# Mutating a minibinder against an Xre family transcriptional regulator

The target was a DNA-binding Xre family transcriptional regulator from Lachnospiraceae.

Target sequence: MIDYSPFWKTLEKSKESWNTLTTEHGVSNYVLLRLKKNEDVSMRTINRLCQILDCQIQDIVEYVP

Starting binder sequence: MSIKEIISIIISEKSIILKKASNSSDKKIRSVALDQLDDLADMSKDARDSEDPEKLFELLKDAFEGYINYFSKNDPDIGKELKDLFDRYL

Computed backbone of the complex, before any changes:
Amino acid sequence: MIDYSPFWKTLEKSKESWNTLTTEHGVSNYVLLRLKKNEDVSMRTINRLCQILDCQIQDIVEYVP
Amino acid sequence: MSIKEIISIIISEKSIILKKASNSSDKKIRSVALDQLDDLADMSKDARDSEDPEKLFELLKDAFEGYINYFSKNDPDIGKELKDLFDRYL
């Protein structure tokens, strides 16, 4: 499965929060809820999250067999 | 008017506004607008299939407030259009 647990850990270590992602960066609550449920998000979203958090894709998502 | 019909109207009108933002000269604003158009497509599918349209309405409302805050700062004309839409239906 595709697991977004790395994103939440990366967010905890950053100076960003759920609130700053929405108000300062325009990331929607809908996207954040999909990430929390491990539902599909676009690669455009993943690209933006990497830019916001200054991280790599493996810091956002992993494949768990 | 049903809550599903209200959701559909809001998504349609919000899409028109965000399509304007997707033509912005600012690359960051275009990227945000395109992401939000992707979200609206997913929300439109969920609205058709939802067993709990009131929950989807609350998610739409919450998402809308974040967009208003972002665009009011970064593209005030788009922010005003979004605020006016919010005030009409939410």
């Amino acid at each position: 499965m595709i697991d977004y647990s790395p994103f939440w850990k990366t967010l905890e270590k950053s100076k960003e929060s759920w609130n700053t992602l929405t108000t300062e960066h325009g990331v929607s609550n809908y996207v954040l809820l999909r990430l929390k449920k491990n539902e599909d998000v676009s690669m455009r979203t993943i690209n933006r999250l990497c830019q916001i958090l200054d991280c790599q894709i493996q810091d956002i998502v992993e494949y768990v067999p | 008017m049903s809550i599903k019909e209200i959701i559909s109207i809001i998504i349609s009108e919000k899409s028109i506004i965000l399509k304007k933002a997707s033509n912005s000269s600012d690359k960051k604003i275009r990227s945000v607008a395109l992401d939000q158009l992707d979200d609206l497509a997913d929300m439109s599918k969920d609205a058709r299939d939802s067993e709990d349209p009131e929950k989807l309405f609350e998610l739409l409302k919450d998402a809308f407030e974040g967009y208003i805050n972002y665009f009011s700062k970064n593209d005030p004309d788009i922010g005003k259009e979004l605020k006016d839409l919010f005030d009409r239906y939410l």

All structures and effects on binding described here were computed, and none was measured.

## Trial 1: Y to N at position 70

The starting design had no reliably modelled placement on the target, so Y70, in binder helix 3, had no assignable partners. With asparagine there, the design ranked lower, and the mutation was dropped. The placement remained uncertain, leaving no contacts to explain the decline.

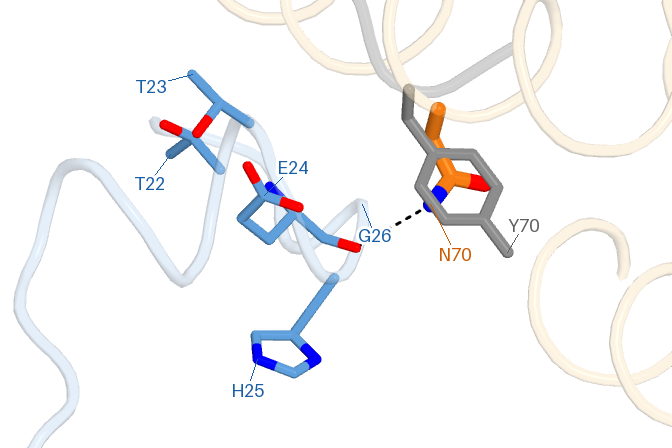
Y to N at position 70 near target T22 to G26, with the old side chain gray, the new one orange and target residues blue. Dashes in these pictures mark polar contacts in a single prediction; some don't hold up in repeat predictions, and the text doesn't count them.

## Trial 2: D to F at position 39

D39, in binder helix 2, likewise had no defined contacts. Phenylalanine was predicted to diminish binding and was not kept. Trading a charge for a large aromatic ring still left the complex unresolved.

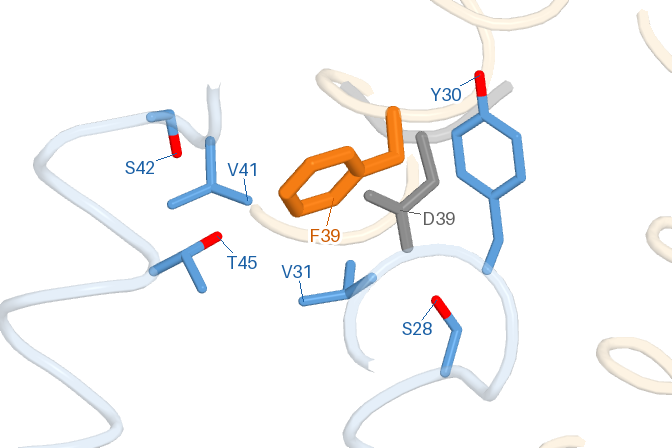
D to F at position 39, with target residues including S28, Y30 and V31.

## Trial 3: S to D at position 31 and L to D at position 34

Aspartates replaced S31 and L34, two helix 2 residues without established partners. Predicted binding was essentially unchanged, and the starting sequence remained the working design. A defined complex did emerge, in which D34 formed a salt bridge with target R44 and D31 grazed target R44 and R48. Pairing opposite charges was thus not enough to raise the ranking.

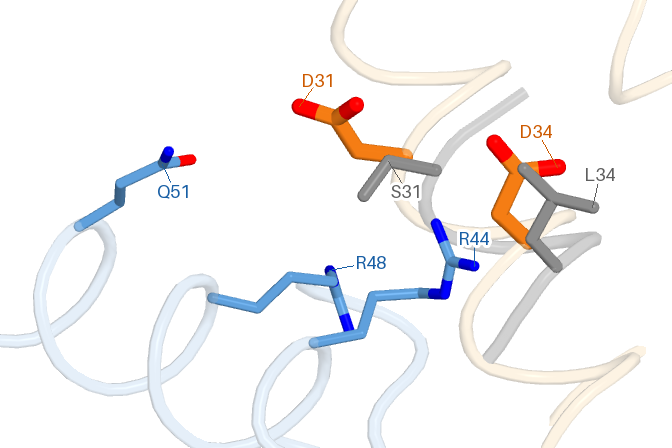
S to D at position 31 and L to D at position 34, with target R44, R48 and Q51.

## Trial 4: S to D at position 31 and D to T at position 39

The mutation at position 31 was next paired with threonine in place of D39, again on the unplaced starting design. This combination ranked higher and became the working design. D31 lay at the edge of target R44 and R48, while T39 packed against target Y30 and V31. A small, neutral side chain with a methyl group may have suited that patch better than either aspartate or bulky phenylalanine, although threonine was never tested alone.

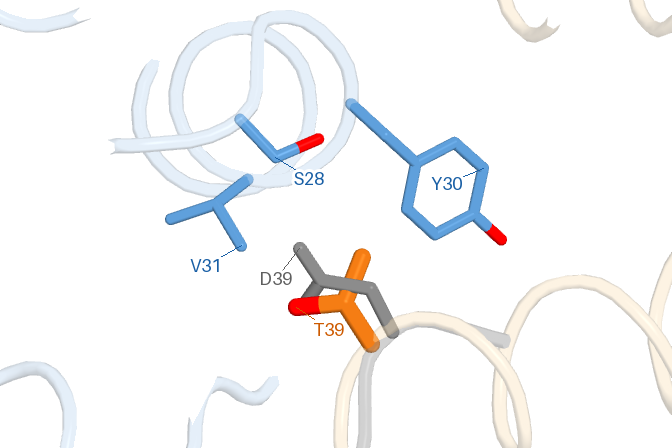
D to T at position 39, with target S28, Y30 and V31.

## Trial 5: V to A at position 32 and G to T at position 66

V32 in helix 2 rested against target R48, and G66 in helix 3 lightly touched target T22 and T23. Together the mutations were predicted to boost binding, and both were carried forward. A32 only brushed target R48, and T66 had no consistent partner. Elsewhere, binder D62 gained contact with target Y30 and binder E65 with target N29, while binder L59 and Y70 left target L33 and E24, respectively. The benefit may have come from a resettling of helix 3, but neither mutation could be credited separately.

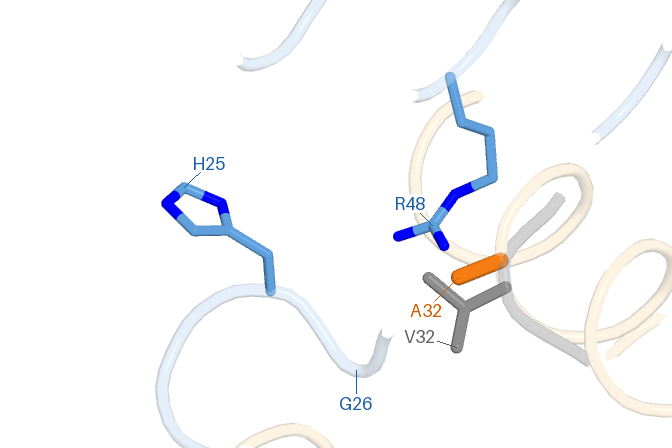
V to A at position 32, with target H25, G26 and R48.

## Trial 6: A to L at position 32 and L to I at position 34

In helix 2, A32 just reached target R48 and L34 lay against target R44. The double mutant ranked far worse and was discarded. L32 and I34 packed against those same arginines, but binder Q36 lost its hydrogen bond to the target G26 backbone, and binder T39 left target V31. A new salt bridge between binder D42 and target R34 did not compensate. Extra bulk at 32 or altered branching at 34 may have disturbed the seating of the helix.

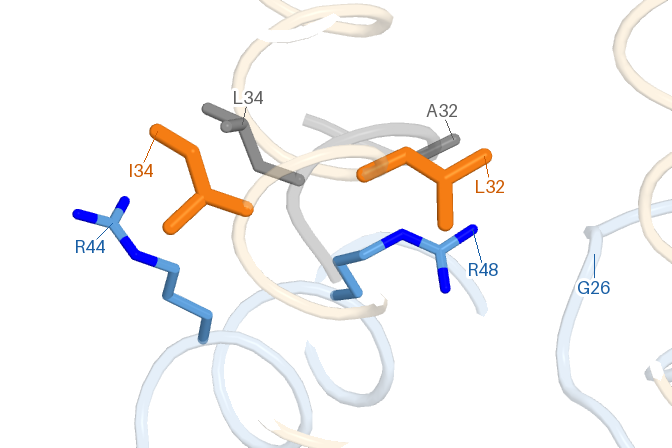
A to L at position 32 and L to I at position 34, with target G26, R44 and R48.

## Trial 7: L to F at position 59

L59 in helix 3 was in contact with target Y30. Predicted binding was weaker with phenylalanine, so leucine stayed. The ring reached target L33 as well as Y30, but binder D42 and D62 lost their packing on that tyrosine, and binder Q36 lost its hydrogen bond. The larger residue seemed to gain contact at its neighbors' expense.

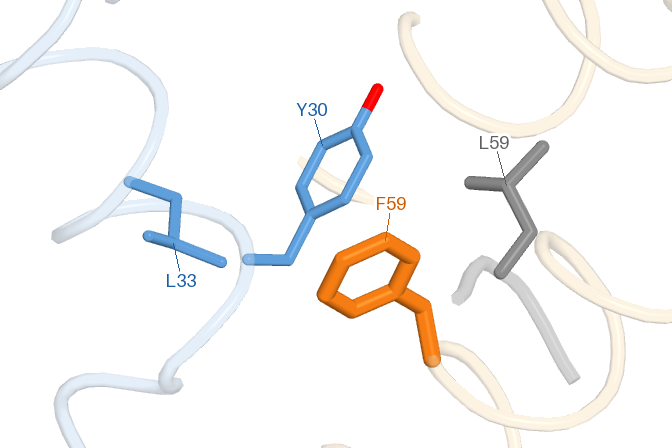
L to F at position 59, with target Y30 and L33.

## Trial 8: D to S at position 62

D62 in helix 3 hydrogen-bonded to target N29 and leaned on target Y30. Serine was expected to hurt binding severely and was rejected. It kept a hydrogen bond to N29, yet the binder shifted, and its Q36 and E65 lost their bonds to the target backbone. Aspartate's reach or charge may have supported an alignment that the shorter serine could not.

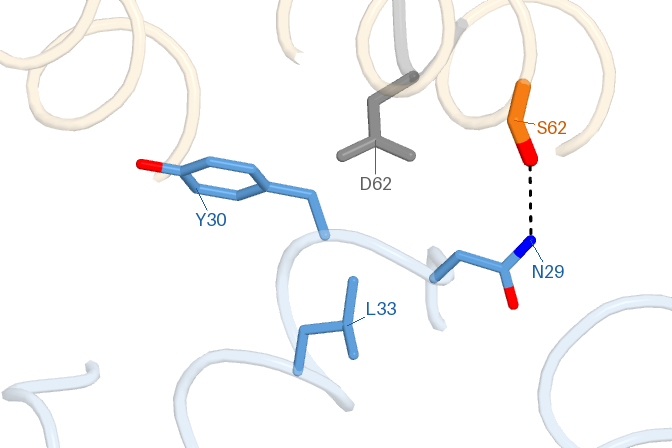
D to S at position 62, with target N29, Y30 and L33.

## Trial 9: D to G at position 42

D42 in helix 2 packed against target Y30. The glycine variant ranked better and became the working design. G42 scarcely touched the tyrosine, but the binder moved: its D31 gained hydrogen bonds to target N47 and Q51, and its A32 settled onto target R48. Binder D35 gave up a salt bridge to that arginine, among other losses. The improvement plausibly reflected the new placement more than any local contact.

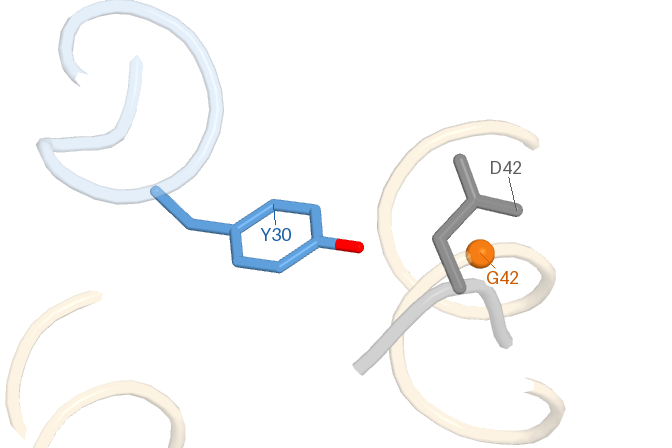
D to G at position 42, with target Y30.

## Trial 10: M to Y at position 43

The neighboring M43 also rested on target Y30. With tyrosine, predicted binding was much weaker, and methionine was retained. The variant could not be placed reliably, so its contacts offered no explanation. A rigid ring may have failed to fit where a flexible chain could.

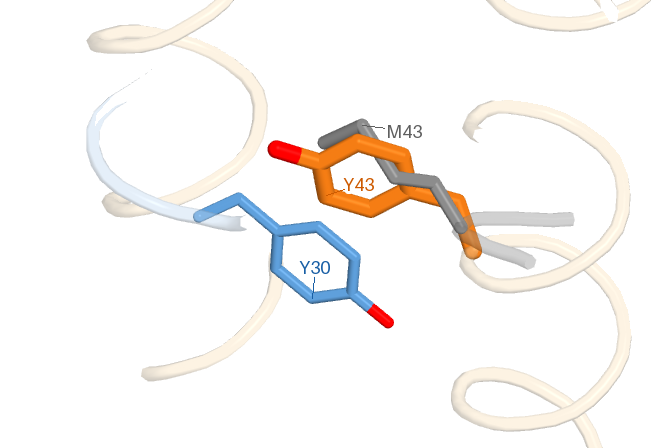
M to Y at position 43, with target Y30.

## Trial 11: D to Y at position 35

D35 in helix 2 hydrogen-bonded to target T45 and packed against target T45 and R48. The mutant ranked far lower and was set aside. Tyrosine kept the packing and added target V27, but the hydrogen bond vanished, as did those from binder D31 to target N47 and Q51. A compact acid probably suited this polar, arginine-flanked site better than a large ring.

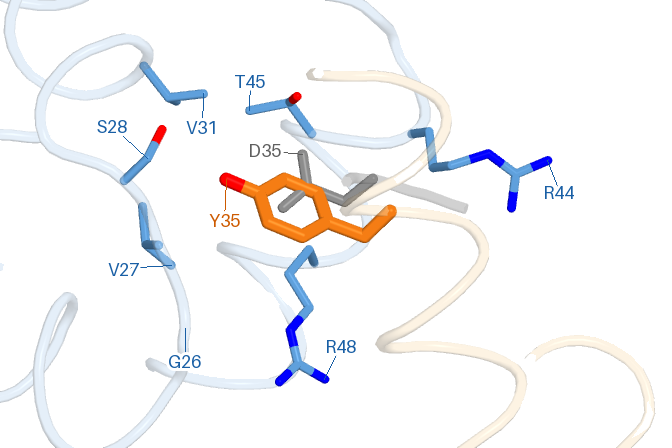
D to Y at position 35, with target residues including V27, T45 and R48.

## Trial 12: K to L at position 28

K28 in helix 2 made only glancing contact with target Q51. Leucine was expected to help binding and entered the working design. It lightly touched target R48 and Q51, and binder D31 gained packing against Q51. Removing a positive charge near the target arginine may have mattered more than leucine's own sparse contacts.

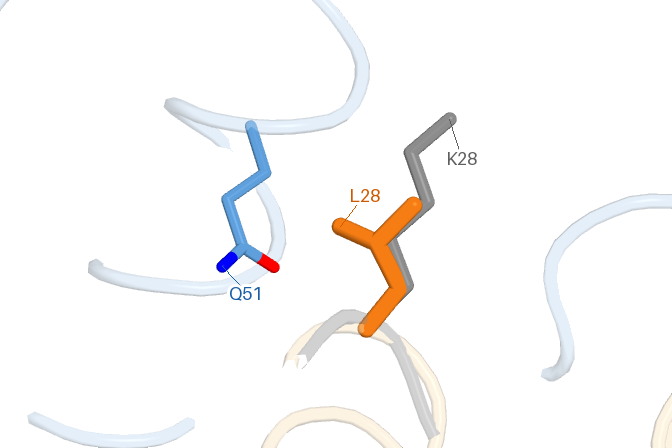
K to L at position 28, with target Q51.

## Trial 13: D to K at position 35 and L to W at position 59

D35 was bonded to target T45 beside target R48, and L59 lay against target Y30. Replacing both was predicted to diminish binding sharply, and neither mutation was kept. No dependable arrangement of the complex remained. Lysine may have been repelled by the target's arginines, and tryptophan may have crowded the tyrosine. Both readings agreed with earlier trials, but the effects could not be separated.

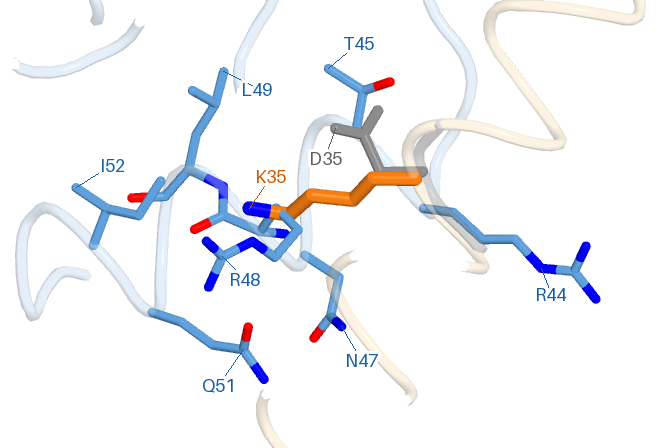
D to K at position 35, laid onto the earlier design's pose, with target residues including R44, T45 and R48.

## Trial 14: K to E at position 27 and D to Q at position 38

In helix 2, K27 skimmed target Q51, whereas D38 made a hydrogen bond to target S42 and a salt bridge to target R44. The pair of mutations ranked worse and was dropped. E27 remained peripheral, and Q38 packed against S42 and R44 but made neither polar interaction. Loss of the carboxylate at 38 was the likelier cause, though it was not isolated.

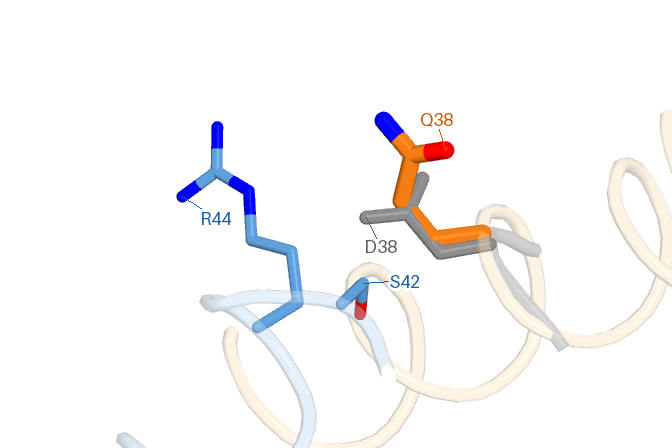
D to Q at position 38, with target S42 and R44.

## Trial 15: R to K at position 48 and L to Y at position 85

Neither the binder's own R48, in helix 2, nor its L85, in helix 4, had a lasting contact with the target. The ranking stayed about the same, and the mutations were not adopted. The new residues also lacked steady partners, which probably explained their neutrality.

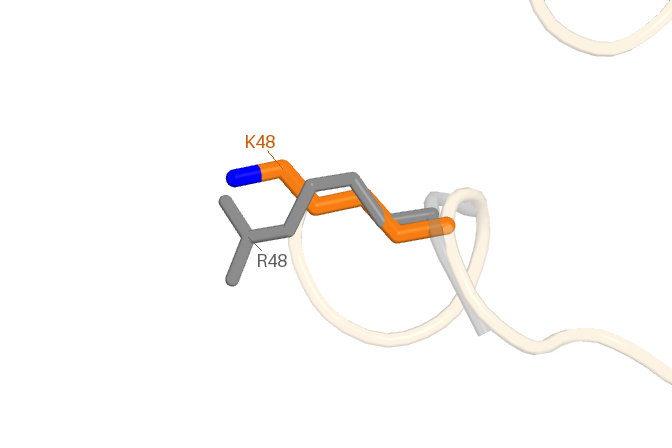
R to K at binder position 48, with no target residue close enough to be drawn.

## Trial 16: L to T at position 28 and G to D at position 42

L28 brushed target R48 and Q51, and G42 by now made a backbone hydrogen bond to target Y30. Predicted binding was about level after the two mutations, so the working design stood. T28 kept the light contacts, while D42 kept the hydrogen bond and added packing on the tyrosine. Unless the two effects cancelled, neither leucine nor glycine was essential in this arrangement.

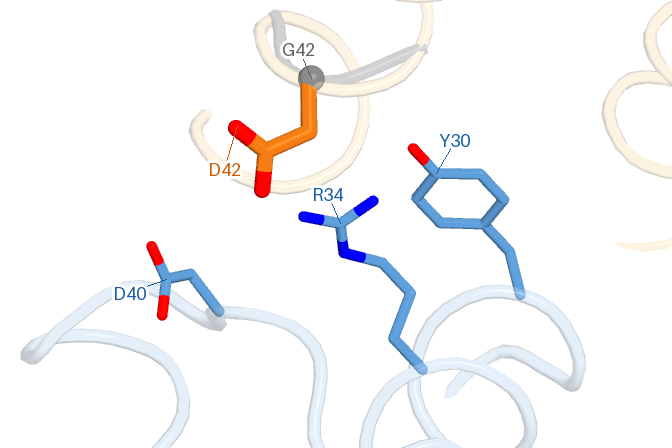
G to D at position 42, with target Y30, R34 and D40.

## The resulting design and what the predictions favored

The best design was the one from trial 12, which ranked far higher than the start and had a confidently predicted interface. It carried K to L at position 28, S to D at 31, V to A at 32, D to T at 39, D to G at 42 and G to T at 66.

Final binder sequence: MSIKEIISIIISEKSIILKKASNSSDKLIRDAALDQLDTLAGMSKDARDSEDPEKLFELLKDAFETYINYFSKNDPDIGKELKDLFDRYL

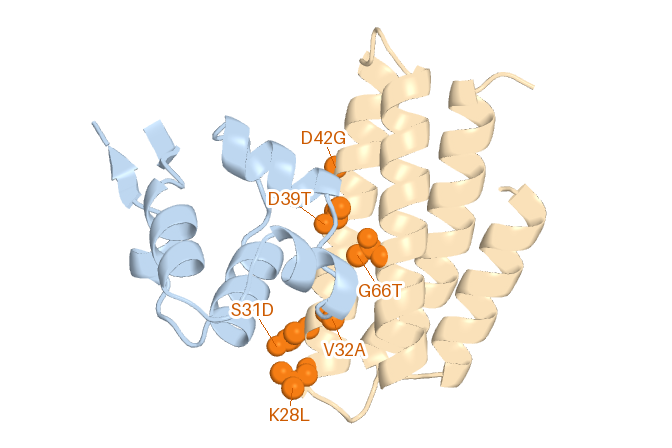
The final complex, with the target pale blue, the binder pale orange and side chains that differ from the start as orange spheres.

The predictions favored a row of short acids on binder helix 2, facing the target's polar, arginine-rich surface. Binder D31 bonded to target N47 and Q51, D35 to target T45, and D38 to target S42 and R44. Alongside them, a small A32 packed against target R48 and L34 against target R44, while Q36 bonded to the target G26 backbone.

A second cluster surrounded target Y30 and favored small or flexible binder residues: T39, G42, M43 and L59. Binder D46 hydrogen-bonded to that tyrosine and formed a salt bridge with target R34. On helix 3, aspartate at 62 was strongly preferred to serine opposite target N29, and binder T66 and Y70 covered target T22, H25 and G26.

The predictions disfavored aromatic replacements at binder positions 35, 39, 43 and 59, and asparagine at 70. Paired mutations also cautioned against added bulk at 32, a positive charge at 35 and loss of the acid at 38. At position 28, an uncharged residue was preferred to lysine.